# Shaping a nanobody against a DUF2384 domain-containing protein

A surface that combines greasy helical side chains with a glycine-rich, acidic tail poses a twofold chemical problem: a binder must cover the nonpolar groups while finding partners for any backbone and carboxylate groups it shields from water. A DUF2384 domain-containing protein from Pseudomonadota presents such a site, and the binder here is a 116-residue nanobody. All structures are computed, as is every verdict on whether binding rises, falls or holds; nothing is measured.

Target sequence, possibly one domain of the protein: MSTTPHHDDFAKVLAAALEVQPDQQRAEIFIKIEPIAAFGGRTLLQLVAEGRTDAAISYLESISSGFEG

Starting nanobody: EVQLVESGGGLVQAGGSLRLSCAASGSIAGALWAGWYRQAPGKQRVVVASINSLGGAKYSNSVKGRFTISRDNAKNTVYLQMNSLKPEDTAVYYCWLRFSPSLKYWGQGTQVTVSS

Numbering is sequential along each chain rather than by an antibody scheme, and all substitutions are in the binder. Initially, its CDR1 and CDR2 meet the target's helices around Val20, Phe30, Tyr59 and Ile63, while CDR3 meets the target's tail, Phe67 to Gly69. Each variant is built on, and compared with, the best design so far, called the working design.

## p.Gly56Leu + p.Lys104Leu

Following p.Gly56Leu + p.Lys104Leu, the complex is predicted to be less stable. In CDR2, Leu56 packs against target Val20 and Pro22, where glycine only grazed the surface. In CDR3, however, Leu104 cannot reproduce lysine's hydrogen bond to the target's Gly69 backbone, and binder Lys58 stops packing on target Glu68. These losses may outweigh the new packing, and the pair is set aside.

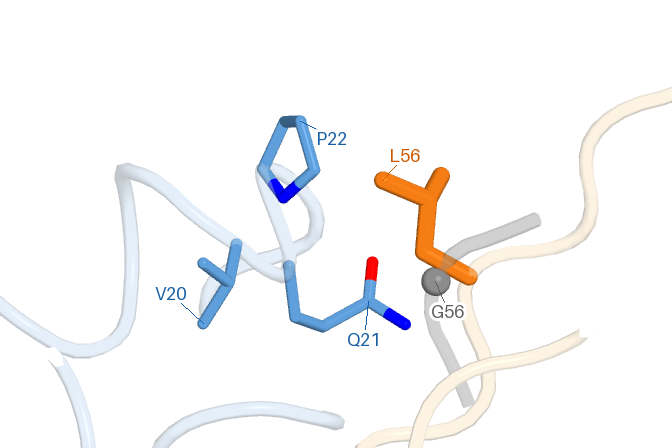
p.Gly56Leu beside target Val20, Gln21 and Pro22, with the old side chain gray, the new one orange and target residues blue. Only one of the repeated predictions is pictured each time, with dashes for its possible hydrogen bonds; the text follows the consensus of the predictions, so the two can differ.

## p.Leu32Lys + p.Arg98Tyr

The binder is changed by p.Leu32Lys + p.Arg98Tyr, with essentially no net effect on predicted binding. In CDR1, Lys32 preserves leucine's packing on target Tyr59 and Ile63 and hydrogen-bonds to Ser62. In CDR3, Tyr98 still packs on target Phe67 but shifts the backbone hydrogen bond from that residue to Gly66. Gains and losses elsewhere, including loss of binder Ser53's bond to target Tyr59, appear to balance. Neither substitution is kept.

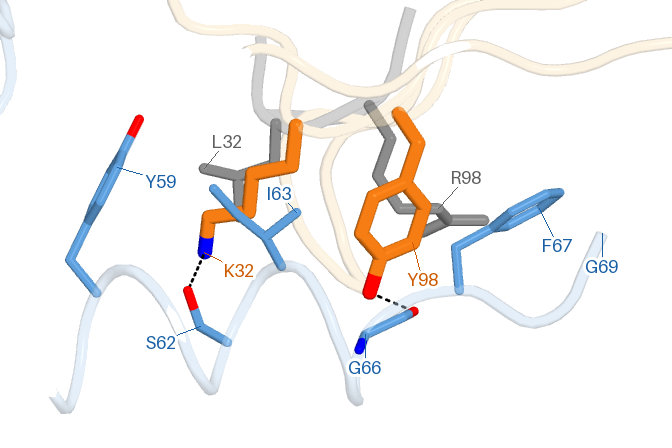
p.Leu32Lys + p.Arg98Tyr with target Tyr59, Ser62, Ile63, Gly66 and Phe67.

## p.Leu54Asn + p.Pro101Leu + p.Lys104Arg

Binding is evaluated for p.Leu54Asn + p.Pro101Leu + p.Lys104Arg, which hurts it severely in the prediction. No reliable pose emerges. In the working design, CDR2's Leu54 nestles among target Ala17, Val20, Gln21, Phe30 and Leu60, a largely nonpolar setting ill suited to asparagine. The CDR3 substitutions also alter contacts with the target's tail, so the cause remains uncertain. The variant is dropped.

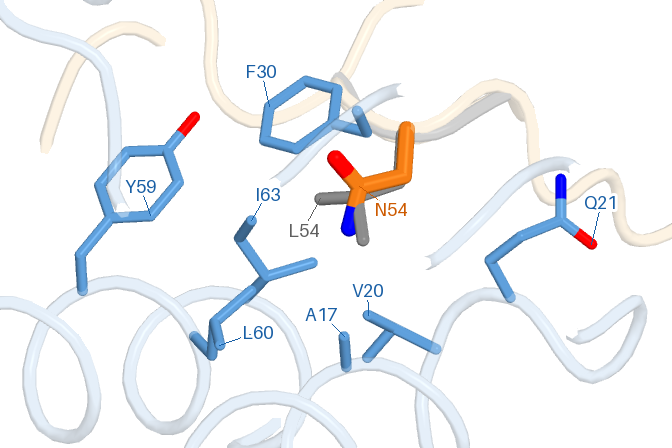
p.Leu54Asn, overlaid on the earlier pose, among target Ala17, Val20, Phe30 and Leu60.

## p.Gly30Ser + p.Gly55Phe

With the working design as the baseline, p.Gly30Ser + p.Gly55Phe sharply lowers predicted affinity and is discarded. Its placement is uncertain. Binder Gly30, in CDR1, has no persistent contact, and CDR2's Gly55 only brushes target Gln21 and Arg26. Contacts explain little here, though glycine permits backbone angles that these loops may need.

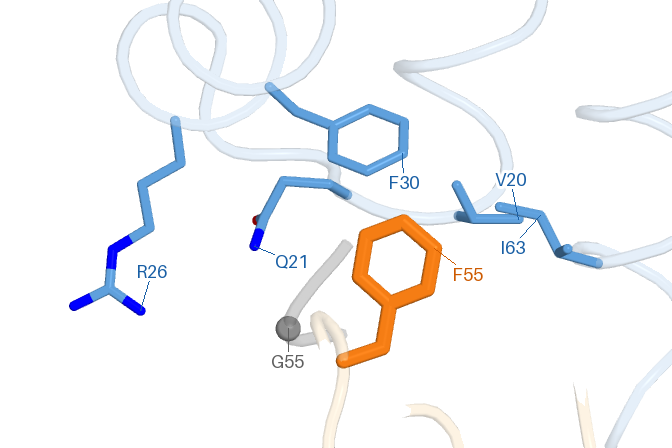
p.Gly55Phe near target Val20, Gln21 and Arg26.

## p.Gly30Arg + p.Gly56Asp

Following p.Gly30Arg + p.Gly56Asp, the modelled complex is much less stable. It has no dependable geometry, but Asp56 would bring a charge near nonpolar target Val20, where shedding water could be costly. Replacing binder Gly30 may also contribute. Both glycines stay.

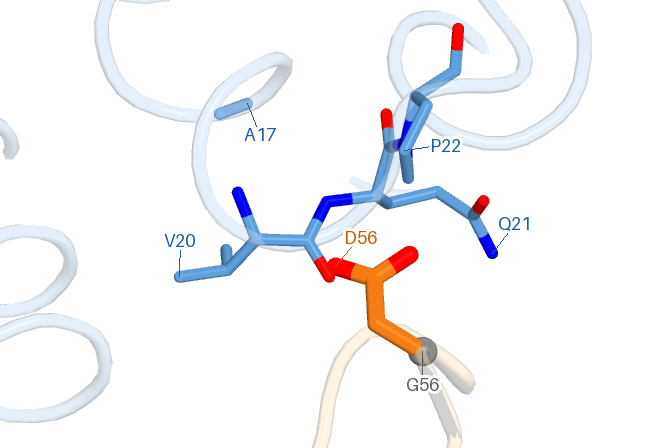
p.Gly56Asp, overlaid on the earlier pose, near target Val20, Gln21 and Pro22.

## p.Trp33Asn + p.Asn52Ile

The binder receives p.Trp33Asn + p.Asn52Ile, and severe impairment of binding is predicted. CDR1's Trp33 normally packs across target Ile63, Phe67 and Glu68 and hydrogen-bonds to the Ile63 backbone, while CDR2's Asn52 bonds to the target's Val20 backbone. Asparagine lacks the indole's broad face, and isoleucine has no polar side-chain group. Either deficit could explain why no clear pose forms. Neither substitution survives.

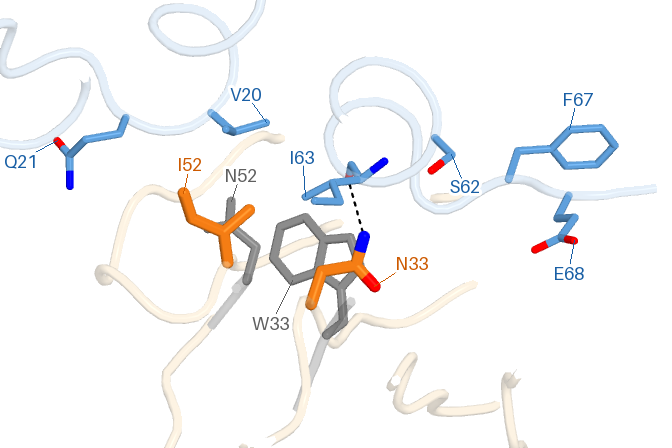
p.Trp33Asn + p.Asn52Ile with target Val20, Ile63, Phe67 and Glu68.

## p.Ser53Tyr + p.Gly56Asn

Evaluation of p.Ser53Tyr + p.Gly56Asn predicts serious harm to binding. The variant cannot be placed reliably. A bulky ring may not fit where CDR2's small Ser53 hydrogen-bonds to target Tyr59, and Asn56 would offer a polar amide to target Val20. The working design stands.

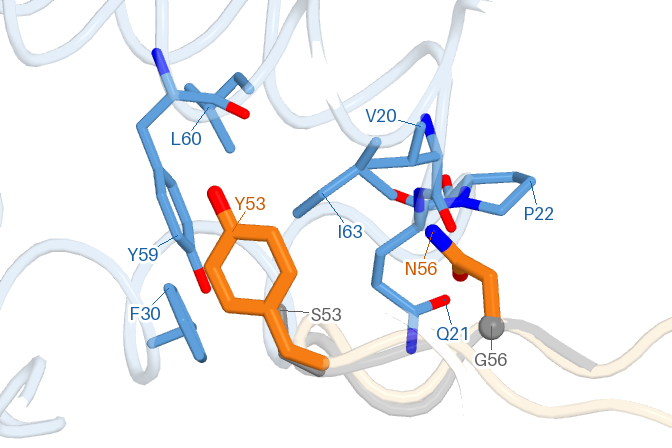
p.Ser53Tyr + p.Gly56Asn, overlaid on the earlier pose, near target Val20, Pro22, Phe30 and Tyr59.

## p.Leu32Arg + p.Gly56Ser

Against the working design, p.Leu32Arg + p.Gly56Ser greatly lowers computed affinity and is not retained. Its pose is unresolved. Arginine's broad guanidinium might disturb Leu32's packing site on target Tyr59 and Ile63, but charge alone is a poor explanation, since lysine was accommodated there. Ser56 may share responsibility.

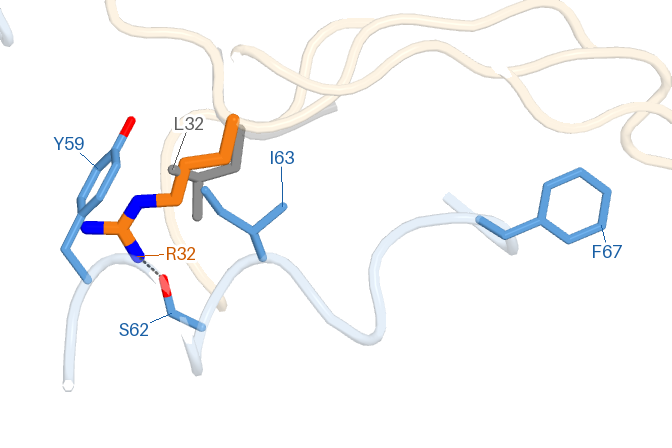
p.Leu32Arg beside target Tyr59, Ser62 and Ile63.

## p.Leu32Val + p.Leu54Tyr + p.Arg98Thr

After p.Leu32Val + p.Leu54Tyr + p.Arg98Thr, the complex is expected to be far less stable. With no trustworthy pose, the reasons are inferred: Val32 and Thr98 may be too short to reach target Tyr59 and Phe67, respectively, and Tyr54 may crowd the hollow by target Phe30. All are abandoned.

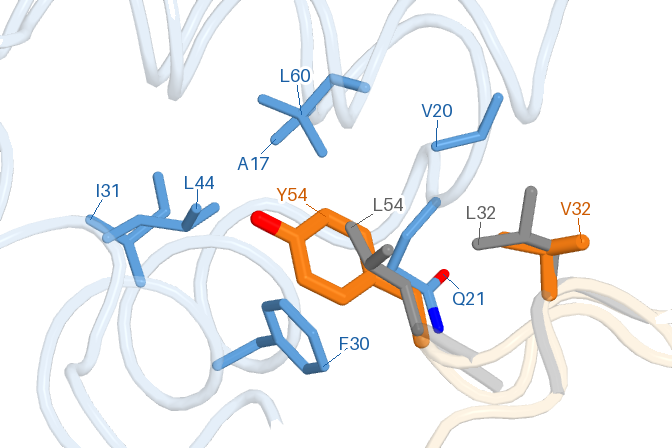
p.Leu32Val + p.Leu54Tyr, overlaid on the earlier pose, with target Ala17, Val20, Phe30 and Leu60.

## p.Gly30Ser + p.Trp33Arg + p.Leu54Thr

The binder is altered by p.Gly30Ser + p.Trp33Arg + p.Leu54Thr, and predicted binding is heavily impaired. No convincing arrangement appears. Besides losing a loop glycine, the binder gives up the indole on target Ile63 and the leucine against target Phe30, plausibly weakening its hold on both helices. The variant goes no further.

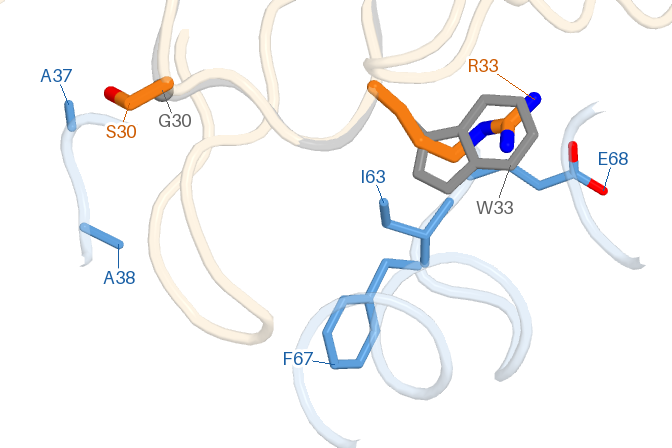
p.Gly30Ser + p.Trp33Arg, overlaid on the earlier pose, with target Ile63, Phe67 and Glu68.

## p.Leu32His + p.Trp33Gly

Binding is assessed for p.Leu32His + p.Trp33Gly, which is predicted to hurt it. The pose is again doubtful. Glycine removes the ring that spans target Ile63 and the tail, and the more polar His32 may pack less well than leucine on target Tyr59. The original residues remain.

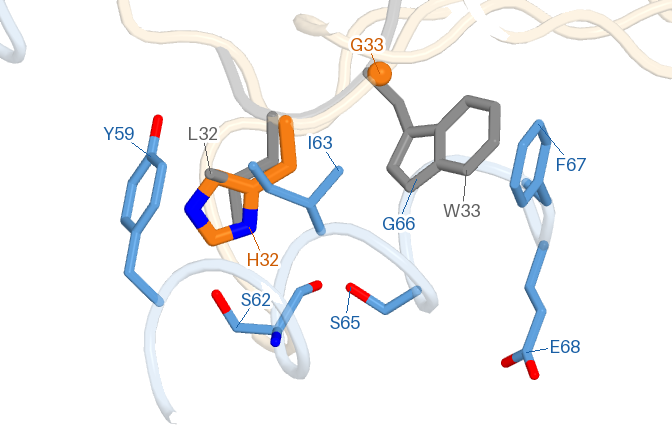
p.Leu32His + p.Trp33Gly with target Tyr59, Ile63, Phe67 and Glu68.

## p.Leu54Tyr + p.Lys58Arg

Relative to the working design, p.Leu54Tyr + p.Lys58Arg lowers predicted affinity steeply and is rejected. No pose is well supported. Arginine could in principle preserve CDR2's salt bridge from Lys58 to target Glu68, so suspicion falls on the larger Tyr54 in leucine's hollow, although it is not tested alone.

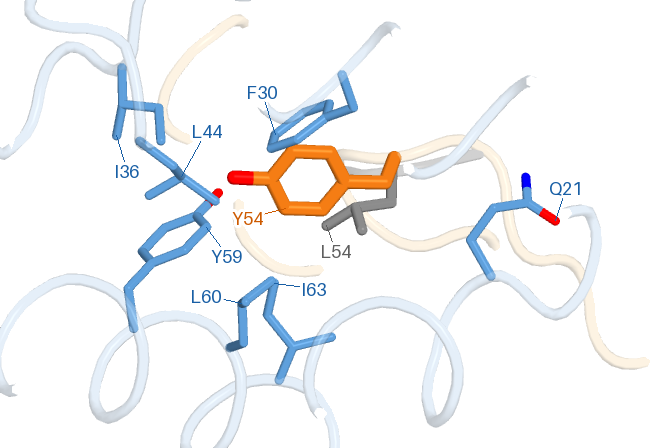
p.Leu54Tyr, overlaid on the earlier pose, among target Gln21, Phe30, Leu60 and Ile63.

## p.Ser53Ile + p.Gly56Leu + p.Lys104Leu

Following p.Ser53Ile + p.Gly56Leu + p.Lys104Leu, the complex is predicted to be more stable, and this variant becomes the working design. Ile53 trades serine's hydrogen bond to target Tyr59 for packing on Phe30 and Ile63. Leu56 again covers target Val20 and Pro22, Leu104 gives up the bond to target Gly69, and binder Leu54 loses touch with target Ala17.

Because the two leucine substitutions were unfavorable without it, p.Ser53Ile makes the difference in this background. Burying nonpolar surface here seems to be worth more than serine's hydrogen bond.

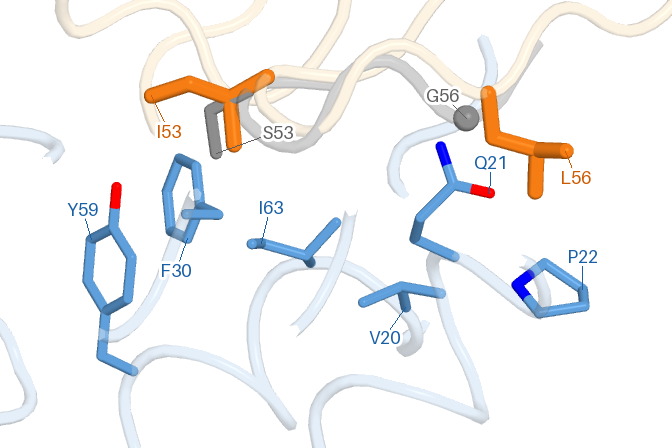
p.Ser53Ile + p.Gly56Leu with target Val20, Pro22, Phe30, Tyr59 and Ile63.

## p.Trp33Gly + p.Ser50Leu + p.Ser100Ile

The binder is changed by p.Trp33Gly + p.Ser50Leu + p.Ser100Ile, with a large predicted impairment. Gly33 keeps none of tryptophan's contacts. In CDR2, Leu50 reaches target Phe67 where serine only skimmed Glu68, while CDR3 position 100 stays out of contact. Packing shifts elsewhere, with binder Leu54 leaving target Leu60. The new contacts apparently cannot replace the indole, and the variant is dropped.

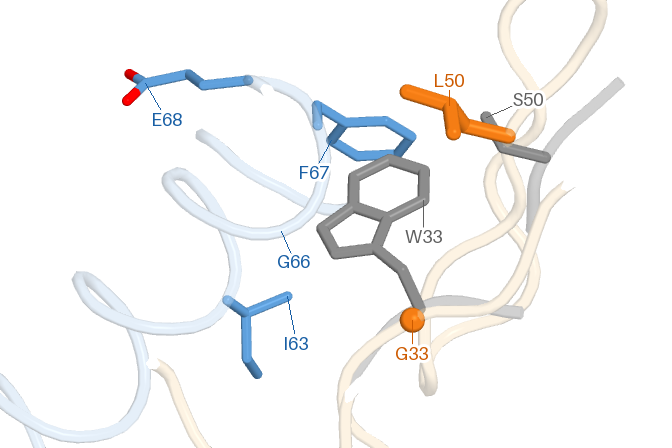
p.Trp33Gly + p.Ser50Leu with target Ile63, Phe67 and Glu68.

## p.Asn52Asp + p.Leu54Lys + p.Trp96Phe

Evaluated together, p.Asn52Asp + p.Leu54Lys + p.Trp96Phe badly hurt computed binding, leaving no credible pose. Asp52 lacks the amide donor that probably serves the target's Val20 backbone, Lys54 would put charge in a nonpolar hollow, and Phe96 shrinks the CDR3 ring lying on target Glu68 and Gly69. None is adopted.

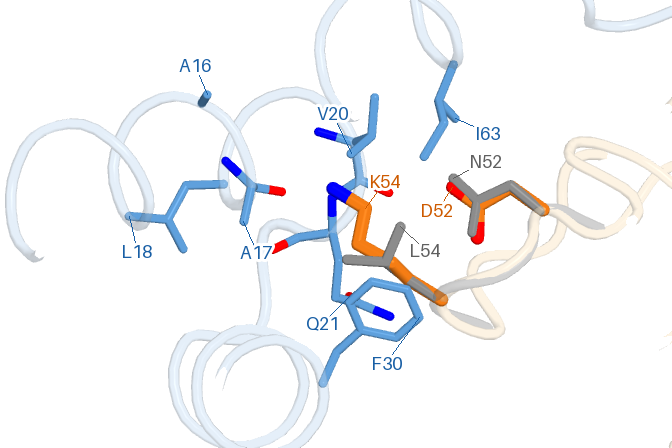
p.Asn52Asp + p.Leu54Lys, overlaid on the earlier pose, near target Val20, Gln21 and Phe30.

## p.Ile53Leu + p.Pro101Ile

With the working design as the baseline, p.Ile53Leu + p.Pro101Ile lowers predicted affinity and is set aside. Leu53 packs on the same target residues, Phe30 and Ile63, and neither proline nor isoleucine at binder position 101 makes lasting contact. The contacts do not explain the decline; altered branching or lost loop rigidity might.

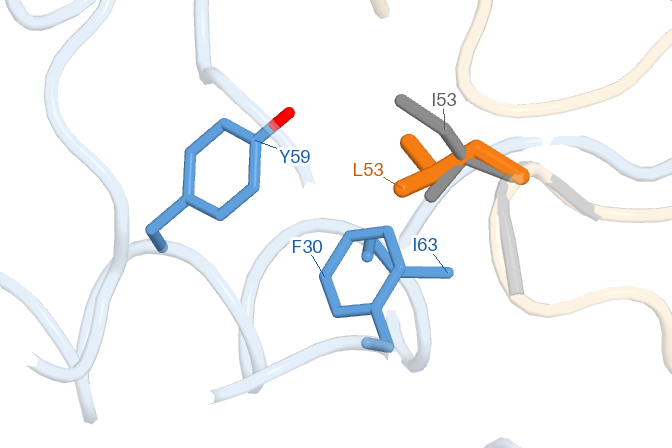
p.Ile53Leu beside target Phe30, Tyr59 and Ile63.

## p.Trp96Leu + p.Pro101Trp

With p.Trp96Leu + p.Pro101Trp, the modelled complex is less stable. Leu96 loses tryptophan's packing on target Glu68 and Gly69, whereas Trp101 gains contact with target Gly66. A flat ring may suit the end of the tail in a way that a ring elsewhere cannot make up for. The working design is unchanged.

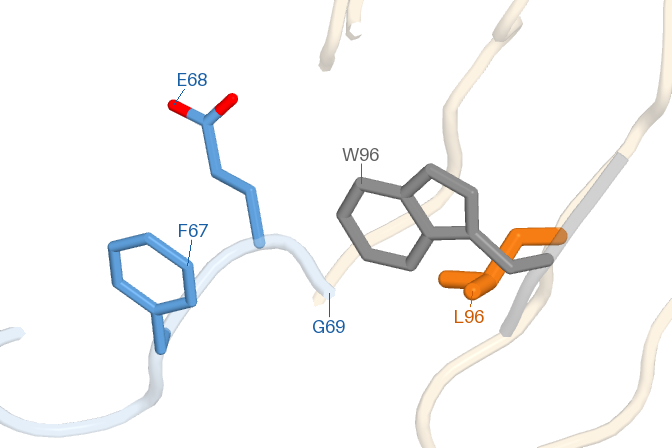
p.Trp96Leu beside target Phe67, Glu68 and Gly69.

## p.Leu32Met + p.Leu103Gly

The binder is modified by p.Leu32Met + p.Leu103Gly, and enhanced binding is predicted. Flexible Met32 retains packing on target Tyr59 and Ile63 and extends it to Ser62. CDR3 position 103 has no regular contact before or after, so any effect there is probably indirect. Binder Val47 and Trp96 gain packing on the target's tail and Ser50 bonds to its Glu68 backbone, while binder Asn52 stops packing on target Ile63. Credit cannot be divided, and both substitutions enter the working design.

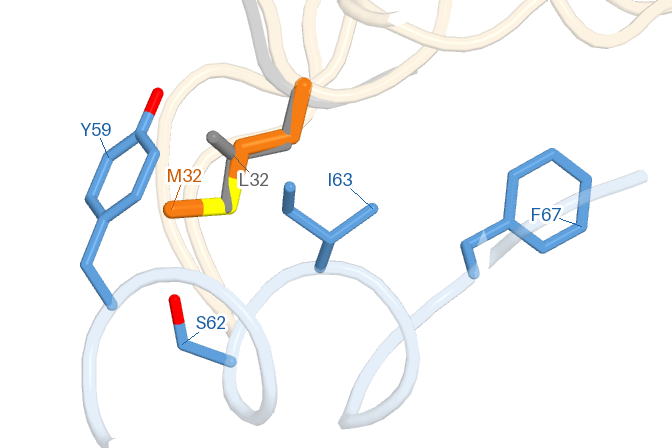
p.Leu32Met with target Tyr59, Ser62 and Ile63.

## p.Asn52Arg + p.Ile53Tyr + p.Pro101Phe

Binding is evaluated for p.Asn52Arg + p.Ile53Tyr + p.Pro101Phe, which is predicted to hurt it greatly. No firm pose results. Larger side chains may disrupt Asn52's bond to target Val20, Ile53's fit against target Phe30, or the loop where Pro101 skims target Ser62, Ser65 and Gly66. The variant is discarded.

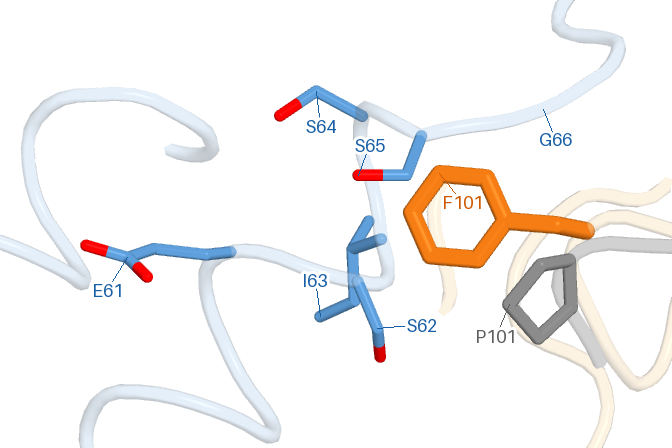
p.Pro101Phe, overlaid on the earlier pose, near target Ser62, Ser65 and Gly66.

## The resulting design

The best design carries p.Leu32Met + p.Ser53Ile + p.Gly56Leu + p.Leu103Gly + p.Lys104Leu. It is predicted to bind far better than the starting nanobody, with a confidently modelled interface.

Final sequence: EVQLVESGGGLVQAGGSLRLSCAASGSIAGAMWAGWYRQAPGKQRVVVASINILGLAKYSNSVKGRFTISRDNAKNTVYLQMNSLKPEDTAVYYCWLRFSPSGLYWGQGTQVTVSS

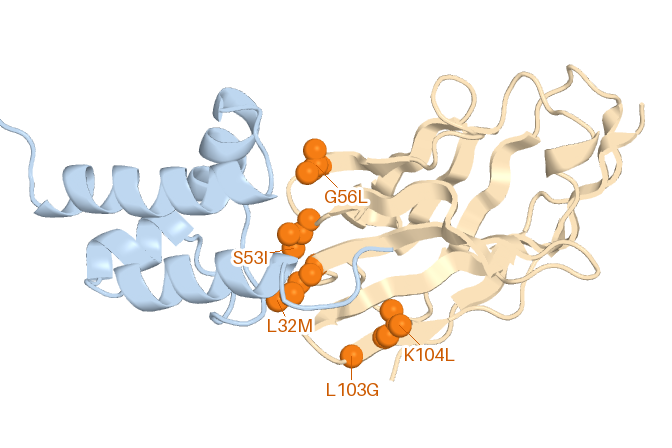
The final complex, with the target pale blue, the binder pale orange and side chains differing from the start as orange spheres.

## What the target asks of a binder

Against the helices, the predictions favor aliphatic side chains: binder Met32 on target Tyr59, Ser62 and Ile63, Ile53 on Phe30 and Ile63, and Leu54 among Val20, Phe30 and Leu60. Binder Leu56 is accommodated beside target Pro22. Backbone hydrogen bonds complement this packing, from binder Asn52 to target Val20 and from binder Trp33, also a broad packing surface, to target Ile63.

Along the tail, the favored design uses flat or long side chains. Binder Trp96 lies across target Phe67 to Gly69, Arg98 bonds to the Ile63 and Phe67 backbones, Ser50 bonds to the Glu68 backbone, and Lys58 pairs with Glu68's charge. Binder Leu104 and framework Trp106 also cover target Phe67.

The predictions disfavor replacing binder Trp33, Asn52 or Trp96, placing polar or aromatic residues at 54, tyrosine at 53 or polar residues at 56, and removing Gly30, Gly55 or Pro101. These cautions all come from combined substitutions and remain inferences. The clearest single preference is for isoleucine over serine at binder position 53, against the target's nonpolar helical surface.